Student: The target is an archaeal CRM domain-containing protein: MMKAPLHIIKYAKNRDLLVSLRIGKEGVTDSLIKELDAQLRSKNIIKLKANKQILASSEQRNTVFLDLANSTNSSLIFQRGNVAVYWRPK

The starting antibody Fv, numbered sequentially along each chain, is: VH: EVQLVESGGGLVQPGGSLRLSCAASGYNFRYYHINWVRQAPGKGLEWVGRIIPVIDITQYSGKFKGRFTISADTSKNTAYLQMNSLRAEDTAVYYCARIGSLIDVDRIVWGQGTLVTVSS VL: DIQMTQSPSSLSASVGDRVTITCRSSQSLDNFFGLLYLEWYQQKPGKAPKLLIYKVSSLHSGVPSRFSGSGSGTDFTLTISSLQPEDFATYYCFQLLDHIITFGQGTKVEIK

Structure prediction before any mutation:
């Protein structure tokens, strides 16, 4: 079981961590999974933003955020609004 | 429509090896987990592990680390369970399955199972 | 690994009875959103398991409305409001957290 250490959780909330990936209208796609995996292999912590107008409800958005973690073997360690941070240790 | 078909089960002696196959159809195999779940006669369901084929990442139950290896061949839409150093307590029906979803629950599907019997 | 403990291990009931099966996890399954990979499966002899409930309380398409699910944290419940003869089966809870899947040990329901 991979729980994030507290310093990782603090960094996930840091404004200096830039968004490097966005979710479009189609949600979790082949290219999204491959790109998040590639970024996670390079950097253990990745900030992602969903386009607000794409998803009909906060529940749909939140479901996509969780499913993306499941689909990339990563952990969702921070979320606020349309922003999510994913962590995968080496 | 969505189908998973296991094969490769049979009778094997203790200490032997066996490779099970899970052939998938009716969906894009590369992007969804394939899980292996076993069930000993008269016993409950026991998760062995899973693979995400497109990124080649596996996860195993802590109980099964070491002897069992999960892999996939995306060109054949097939996942595998390699079982080594088999013991009598590994006798079970082995299922492959797509399970654990919040979004695409109509694609939660189990194969029919393949029986592995480990006996002298 | 998280353990999922079902209660009871078996039960016998009459057609029309209300049946309650509980599942307890060894640690909280909560996440940021309260959207849990918590499922209930029905299995009849010689067959693969069949999905009944997902996301704790959502009924899978084609499943009769007499089945319902509830719970949060560590305690989850499957209820059959009026038991029917075709409900003879073994029932399993299922969880996925931190990429590890665990099934409960099962509850065998026998119809008198």
């Amino acid at each position: 079981m991979m729980k994030a250490p507290l310093h990782i959780i603090k960094y996930a909330k840091n404004r200096d961590l830039l968004v490097s990936l966005r979710i479009g209208k189609e949600g979790v796609t082949d290219s999204l999974i491959k790109e998040l995996d590639a970024q996670l292999r390079s950097k253990n912590i990745i900030k992602l933003k969903a386009n607000k107008q794409i998803l009909a409800s906060s529940e749909q958005r939140n479901t996509v955020f969780l499913d993306l973690a499941n689909s990339t073997n990563s952990s969702l360690i921070f979320q606020r609004g349309n922003v999510a941070v994913y962590w995968r240790p080496k | 429509e969505v189908q998973l078909v296991e094969s490769g089960g049979g009778l094997v002696q203790p200490g032997g090896s066996l490779r099970l196959s899970c052939a998938a159809s009716g969906y894009n195999f590369r992007y969804y987990h394939i899980n292996w779940v076993r069930q000993a006669p008269g016993k409950g369901l026991e998760w062995v592990g899973r693979i995400i084929p497109v990124i080649d990442i596996t996860q195993y139950s802590g109980k099964f680390k070491g002897r069992f290896t999960i892999s996939a061949d995306t060109s054949k839409n097939t996942a595998y369970l390699q079982m080594n150093s088999l013991r009598a307590e590994d006798t079970a029906v082995y299922y492959c399955a797509r399970i654990g979803s919040l979004i695409d629950v109509d694609r939660i599907v189990w194969g029919q199972g393949t029986l592995v019997t480990v006996s002298s | 690994d998280i353990q999922m403990t079902q209660s009871p291990s078996s039960l016998s009931a009459s057609v029309g009875d209300r049946v309650t099966i509980t599942c307890r996890s060894s640690q909280s399954l909560d996440n940021f959103f309260g959207l849990l990979y918590l499922e209930w499966y029905q299995q009849k002899p010689g067959k693969a398991p069949k999905l009944l409930i997902y996301k704790v309380s959502s009924l899978h398409s084609g499943v009769p409305s007499r089945f319902s699910g509830s719970g949060s944290g560590t305690d989850f419940t499957l209820t059959i409001s009026s038991l029917q003869p075709e409900d003879f089966a073994t029932y399993y809870c299922f969880q996925l957290l931190d990429h590890i899947i665990t099934f409960g040990q099962g509850t065998k329901v026998e119809i008198k």

Tutor: All structures and binding outcomes here are computed, not measured.

Student: The first variant combines heavy-chain I103F with light-chain F33S and Y37H. On the target, I103 touches T63, V64 and D67; F33 touches N62, F65, L66, L76 and Q79; and Y37 touches L66 and N70. True or false: these mutations would favor binding.

Tutor: False; they are predicted to disfavor it strongly. No reliable pose emerges, so the cause is unclear, and the starting design remains the parent.

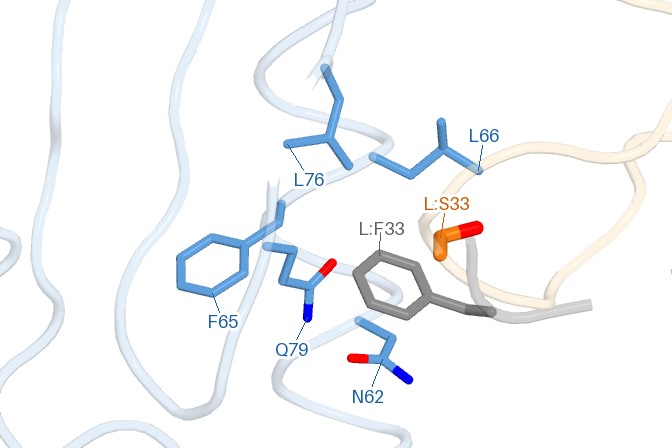
Light-chain F33S, old side chain gray and new orange, with target N62, F65, L66, L76 and Q79 in blue. Here and below, any dashes link polar atoms that lie close in one sampled model; the text counts only contacts that most of the models share.

Student: Heavy-chain R30K changes a positive residue near target K34, and light-chain F33Y alters the ring against target F65. Is this an upgrade?

Tutor: No, it's a predicted sideways move, so the parent stays. The lysine finds no steady partner, while the tyrosine keeps the old contacts except F65, suggesting room for a hydroxyl.

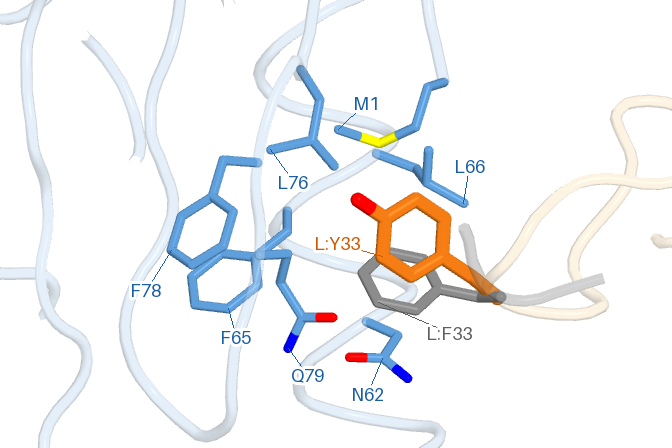
Light-chain F33Y with target residues including N62, F65, L66 and Q79.

Student: Heavy-chain I103 lies against target T63, V64 and D67, and light-chain L96 grazes target N70. I103L with L96K: keep or toss?

Tutor: Toss; predicted binding worsens sharply, with no dependable pose. Burying a lysine's charge could be costly, but neither mutation is isolated.

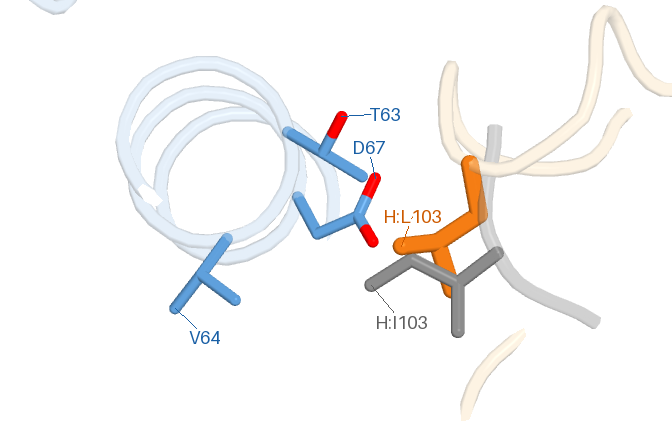
Heavy-chain I103L with target T63, V64 and D67.

Student: Heavy-chain H33 hydrogen-bonds to the backbone of target N70, a residue that light-chain Y37 and L96 also reach. After H33Y, Y37H and L96I, does binding go down?

Tutor: Yes, it is predicted to fall steeply. The pose is uncertain; changing three neighbors of N70 together may spoil the fit.

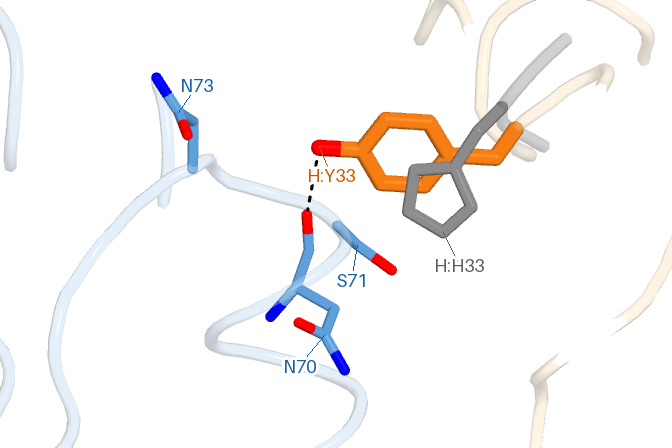
Heavy-chain H33Y with target N70, S71 and N73.

Student: Heavy-chain I55 contacts target D37, R41 and T72, while light-chain F32 covers target strand residues L76 to F78. Is the I55K, F32R variant a stronger or weaker binder?

Tutor: A weaker one, by prediction. The lysine sits near positive R41, and the arginine only brushes target Q79. Repulsion and lost aromatic packing may both contribute.

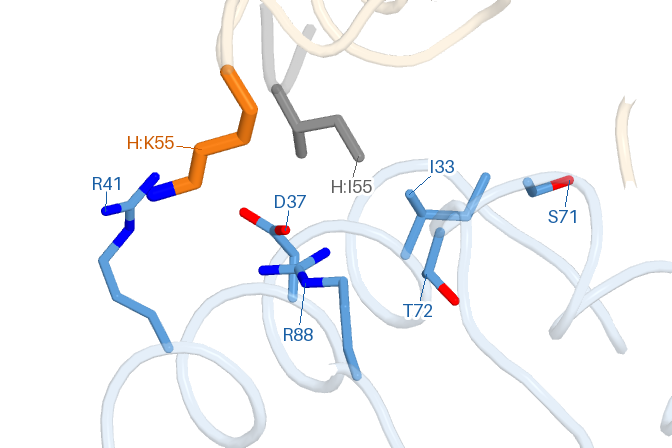
Heavy-chain I55K with target residues including D37, R41 and T72.

Student: Heavy-chain I55L revisits that site, and light-chain H99Q replaces a histidine against target N73 and S74. True or false: the pair would favor binding.

Tutor: False; modelled binding is much worse. Leucine keeps the same contacts, and glutamine loses packing against S74 but still bonds to its backbone. Such small changes hardly explain the drop.

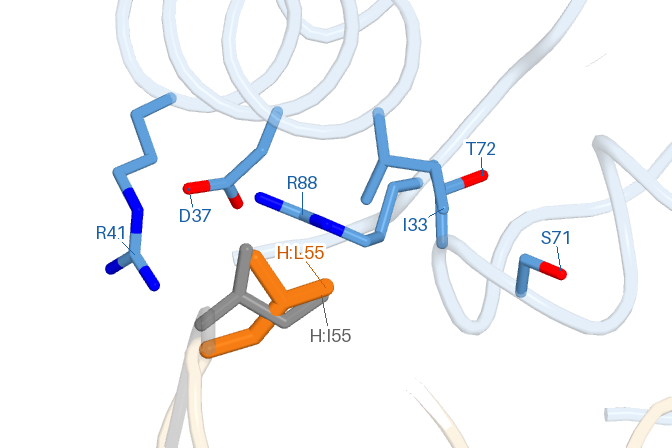
Heavy-chain I55L with target residues including D37, R41 and T72.

Student: Heavy-chain I52 touches target S71, T72 and N73, and heavy-chain I57 touches N73. Is I52L with I57R an upgrade?

Tutor: Yes, a predicted upgrade, and it becomes the parent. Leucine keeps only T72, but arginine reaches target R88 and hydrogen-bonds to the backbone of target P89. That reach may outweigh repulsion from R88.

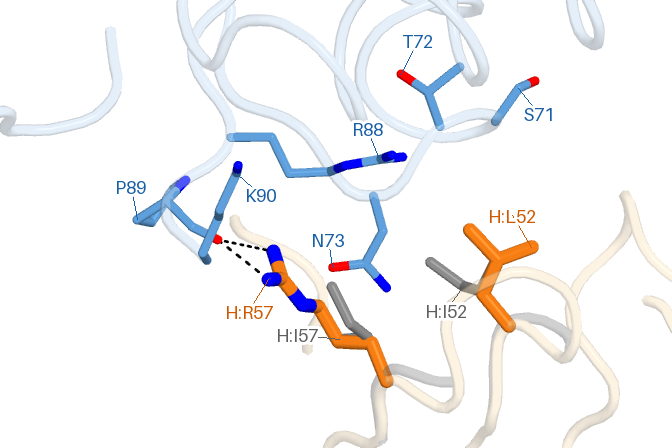
Heavy-chain I57R and I52L with target residues including T72, N73, R88 and P89.

Student: Heavy-chain R50 hydrogen-bonds to target N70, and heavy-chain S101 just reaches target D67. R50S with S101H: keep or toss?

Tutor: Toss; computed binding worsens greatly, and no pose is trustworthy. Serine is probably too short to reach N70, and histidine may crowd the helix.

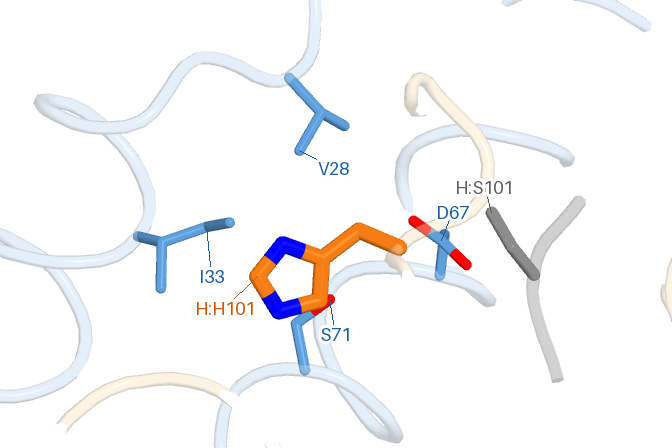
Heavy-chain S101H, laid onto the parent's pose, with target V28, I33, D67 and S71.

Student: Heavy-chain I103 now touches target V28, T63, V64 and D67. Light-chain N31 skims target L66, and light-chain F33 covers the patch around it. After I103K, N31I and F33W, does binding go down?

Tutor: Yes, far down in the prediction, with no settled pose. Buried charge or an oversized ring could be responsible.

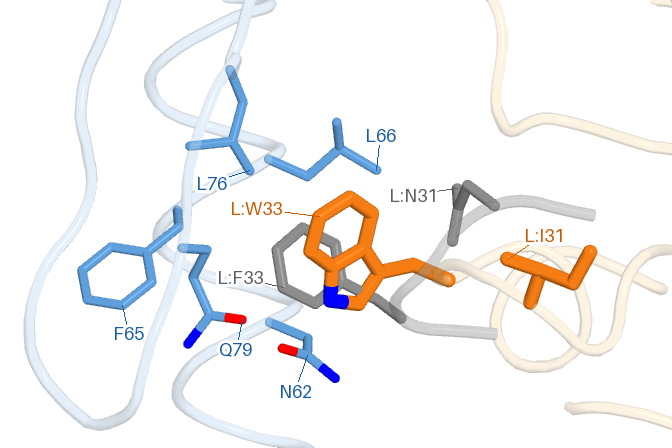
Light-chain F33W and N31I with target N62, F65, L66, L76 and Q79.

Student: Heavy-chain R57 contacts target N73, R88 and P89, and light-chain D98 grazes target M2. Does R57I with D98N make a stronger or weaker binder?

Tutor: A much weaker one, as modelled. Isoleucine scarcely reaches N73, and asparagine only brushes target M1. This suggests the arginine's reach matters, though it never changes alone.

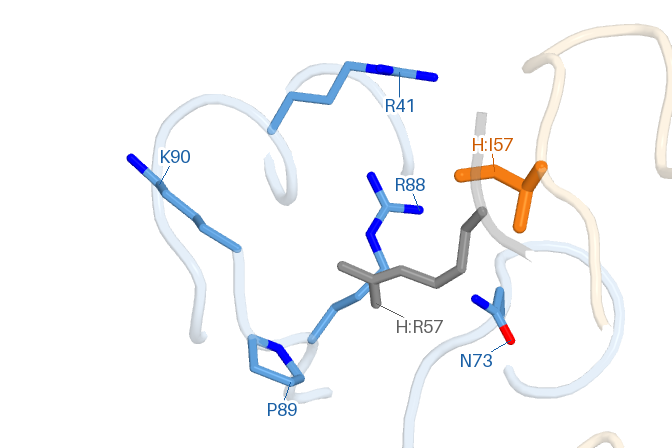
Heavy-chain R57I with target residues including N73, R88 and P89.

Student: Light-chain Y37 rests against target L66 and N70 and hydrogen-bonds to D67. True or false: Y37R alone would favor binding.

Tutor: False; it is expected to disfavor binding heavily, and no clear pose forms. Despite acidic D67, this site seems to need tyrosine's ring and hydroxyl, consistent with both Y37H variants.

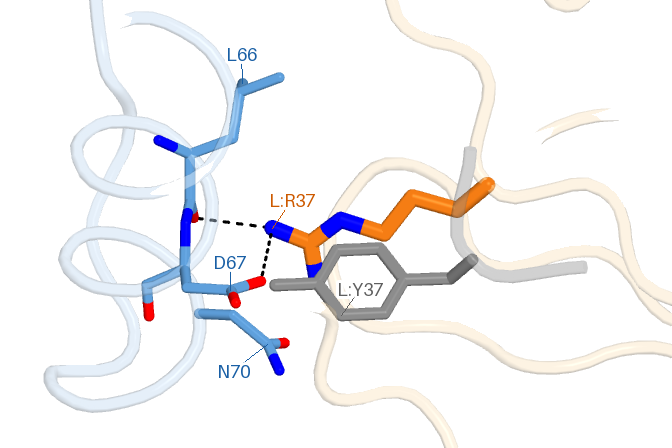
Light-chain Y37R with target L66, D67 and N70.

Student: Heavy-chain Y31 sits against target K34 and D37. Is Y31R an upgrade?

Tutor: Yes, it's a predicted upgrade and the new parent. Arginine lies along target V28, T29, D30 and I33, bonds to V28's backbone and forms a salt bridge with D67. Heavy-chain R30 also pairs with target D30. A long, positive side chain appears to suit this acidic neighborhood.

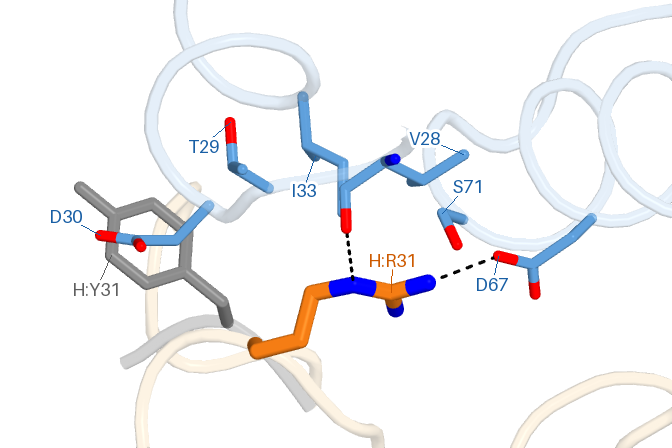
Heavy-chain Y31R with target residues including V28, D30, I33 and D67.

Student: Light-chain L35 touches target E59, N62 and L66. L35R: keep or toss?

Tutor: Either; predicted binding is about the same, so the parent stays. Arginine makes no lasting contact, but light-chain L36 and Y37 pick up packing against L66, perhaps compensating.

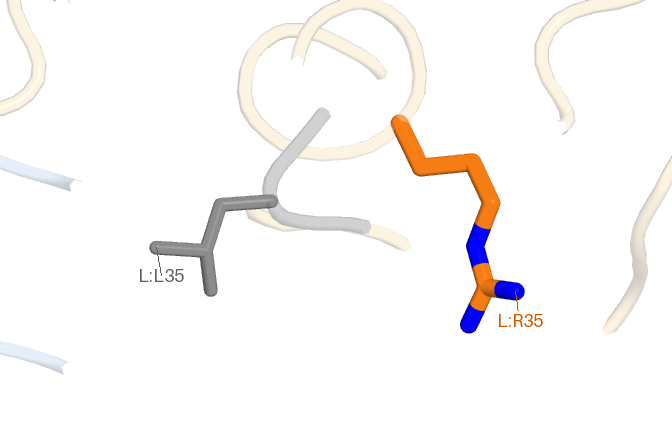
Light-chain L35R, with no target residue near enough to draw.

Student: Heavy-chain I55 now nestles against target I33, K34 and D37. After I55Y, does binding go down?

Tutor: Yes, computed binding drops a long way. Tyrosine retains only D37, and heavy-chain R30 and R31 lose their bonds to target D30 and V28. The ring may be too bulky against this helix.

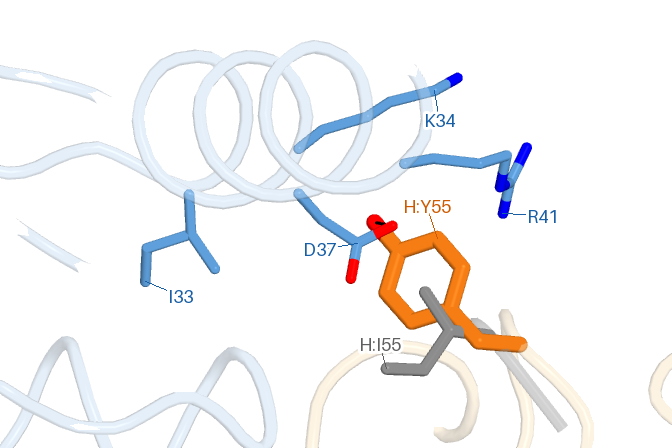
Heavy-chain I55Y with target I33, K34, D37 and R41.

Student: Light-chain G34 has no regular partner on the target. Is the G34A variant stronger or weaker?

Tutor: Neither; it is predicted to bind equivalently, and the parent stays. Alanine has no partner either, which probably explains the tolerance.

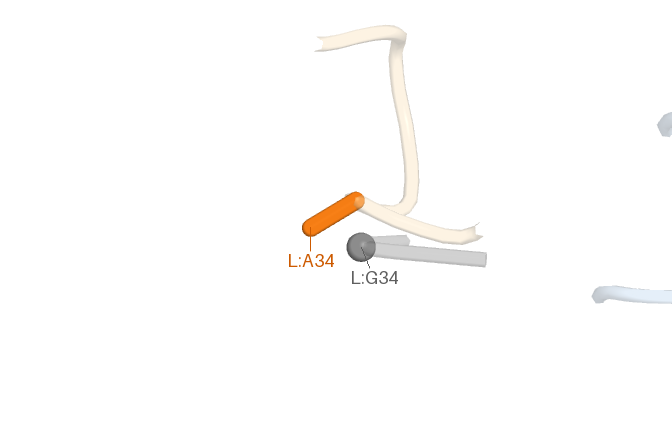
Light-chain G34A, with no target residue in drawing range.

Student: Heavy-chain I108 makes no steady target contact. Light-chain F33 touches target N62, F65, L66, L76 and Q79, and light-chain L35 touches E59, N62 and L66. True or false: I108R, F33V and L35V would favor binding.

Tutor: True, by prediction, and this becomes the parent. Both valines meet N62 and L66, V33's backbone bonds to N62, and R108 remains without a partner. Target D67 trades its salt bridge with heavy-chain R31 for hydrogen bonds with heavy-chain S101 and L102. Smaller side chains may let the helix seat better, but no single mutation can be credited.

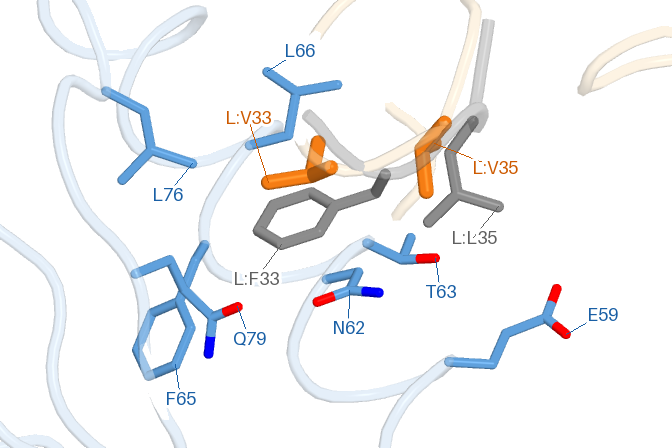
Light-chain F33V and L35V with target residues including N62, T63 and L66.

Student: Heavy-chain R30 forms a salt bridge with target D30, heavy-chain L52 touches target S71, and light-chain L96 touches target N70. Are R30S, L52I and L96I an upgrade?

Tutor: No, a predicted downgrade. Serine offers D30 only a hydrogen bond, I52 keeps S71, and I96 hardly reaches N70. The lost charge pair and looser packing are plausible causes.

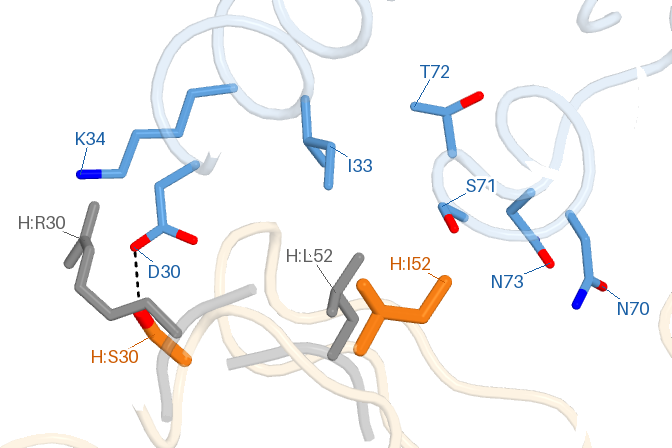
Heavy-chain L52I and R30S with target residues including D30, K34 and S71.

Student: Heavy-chain R30 pairs with target D30, and heavy-chain R50 bonds to target N70's side chain and backbone. R30Y with R50Q: keep or toss?

Tutor: Toss; modelled binding worsens. Tyrosine merely grazes D30 and glutamine has no stable contact, so the loss likely reflects those missing polar bonds.

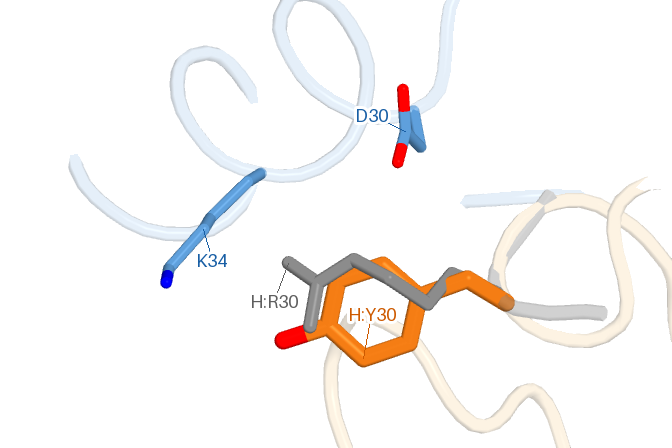
Heavy-chain R30Y with target D30 and K34.

Student: Which design is best overall?

Tutor: The one carrying heavy-chain Y31R, I52L, I57R and I108R with light-chain F33V and L35V. It has a confidently modelled interface and is predicted to bind far better than the start: VH: EVQLVESGGGLVQPGGSLRLSCAASGYNFRRYHINWVRQAPGKGLEWVGRILPVIDRTQYSGKFKGRFTISADTSKNTAYLQMNSLRAEDTAVYYCARIGSLIDVDRRVWGQGTLVTVSS VL: DIQMTQSPSSLSASVGDRVTITCRSSQSLDNFVGVLYLEWYQQKPGKAPKLLIYKVSSLHSGVPSRFSGSGSGTDFTLTISSLQPEDFATYYCFQLLDHIITFGQGTKVEIK

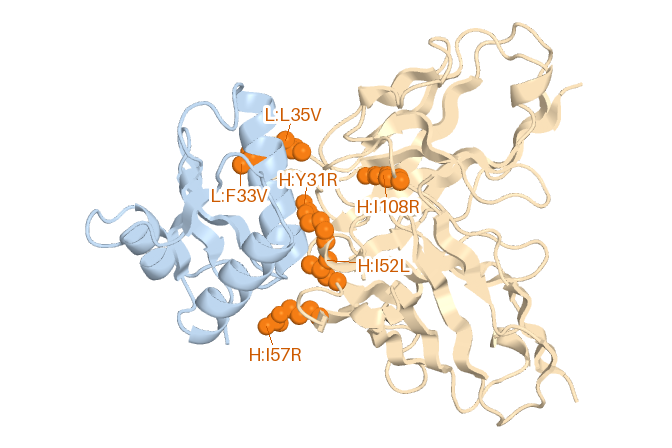
The final complex, target pale blue and binder pale orange, with mutated side chains as orange spheres.

Student: What does this target want from a binder?

Tutor: The predictions favor arginines at heavy-chain 30 and 31 around target D30, at heavy-chain 50 for target N70, and at heavy-chain 57, which ends up paired with target D37. Of these, only R31's benefit is isolated.

Along the target helix from N62 to N70, they favor tyrosine at light-chain 37, compact hydrophobic residues at light-chain 33 and 35, and hydrogen-bond donors for target D67. They also support keeping isoleucine at heavy-chain 55 and, on evidence from combined mutations only, heavy-chain I103 against target D67, light-chain F32 on the target strand and light-chain H99 beside target S74.

They disfavor extra bulk at heavy-chain 55, shortening the contacting arginines, and adding charge at snug sites such as light-chain 37, even with an acidic target residue nearby.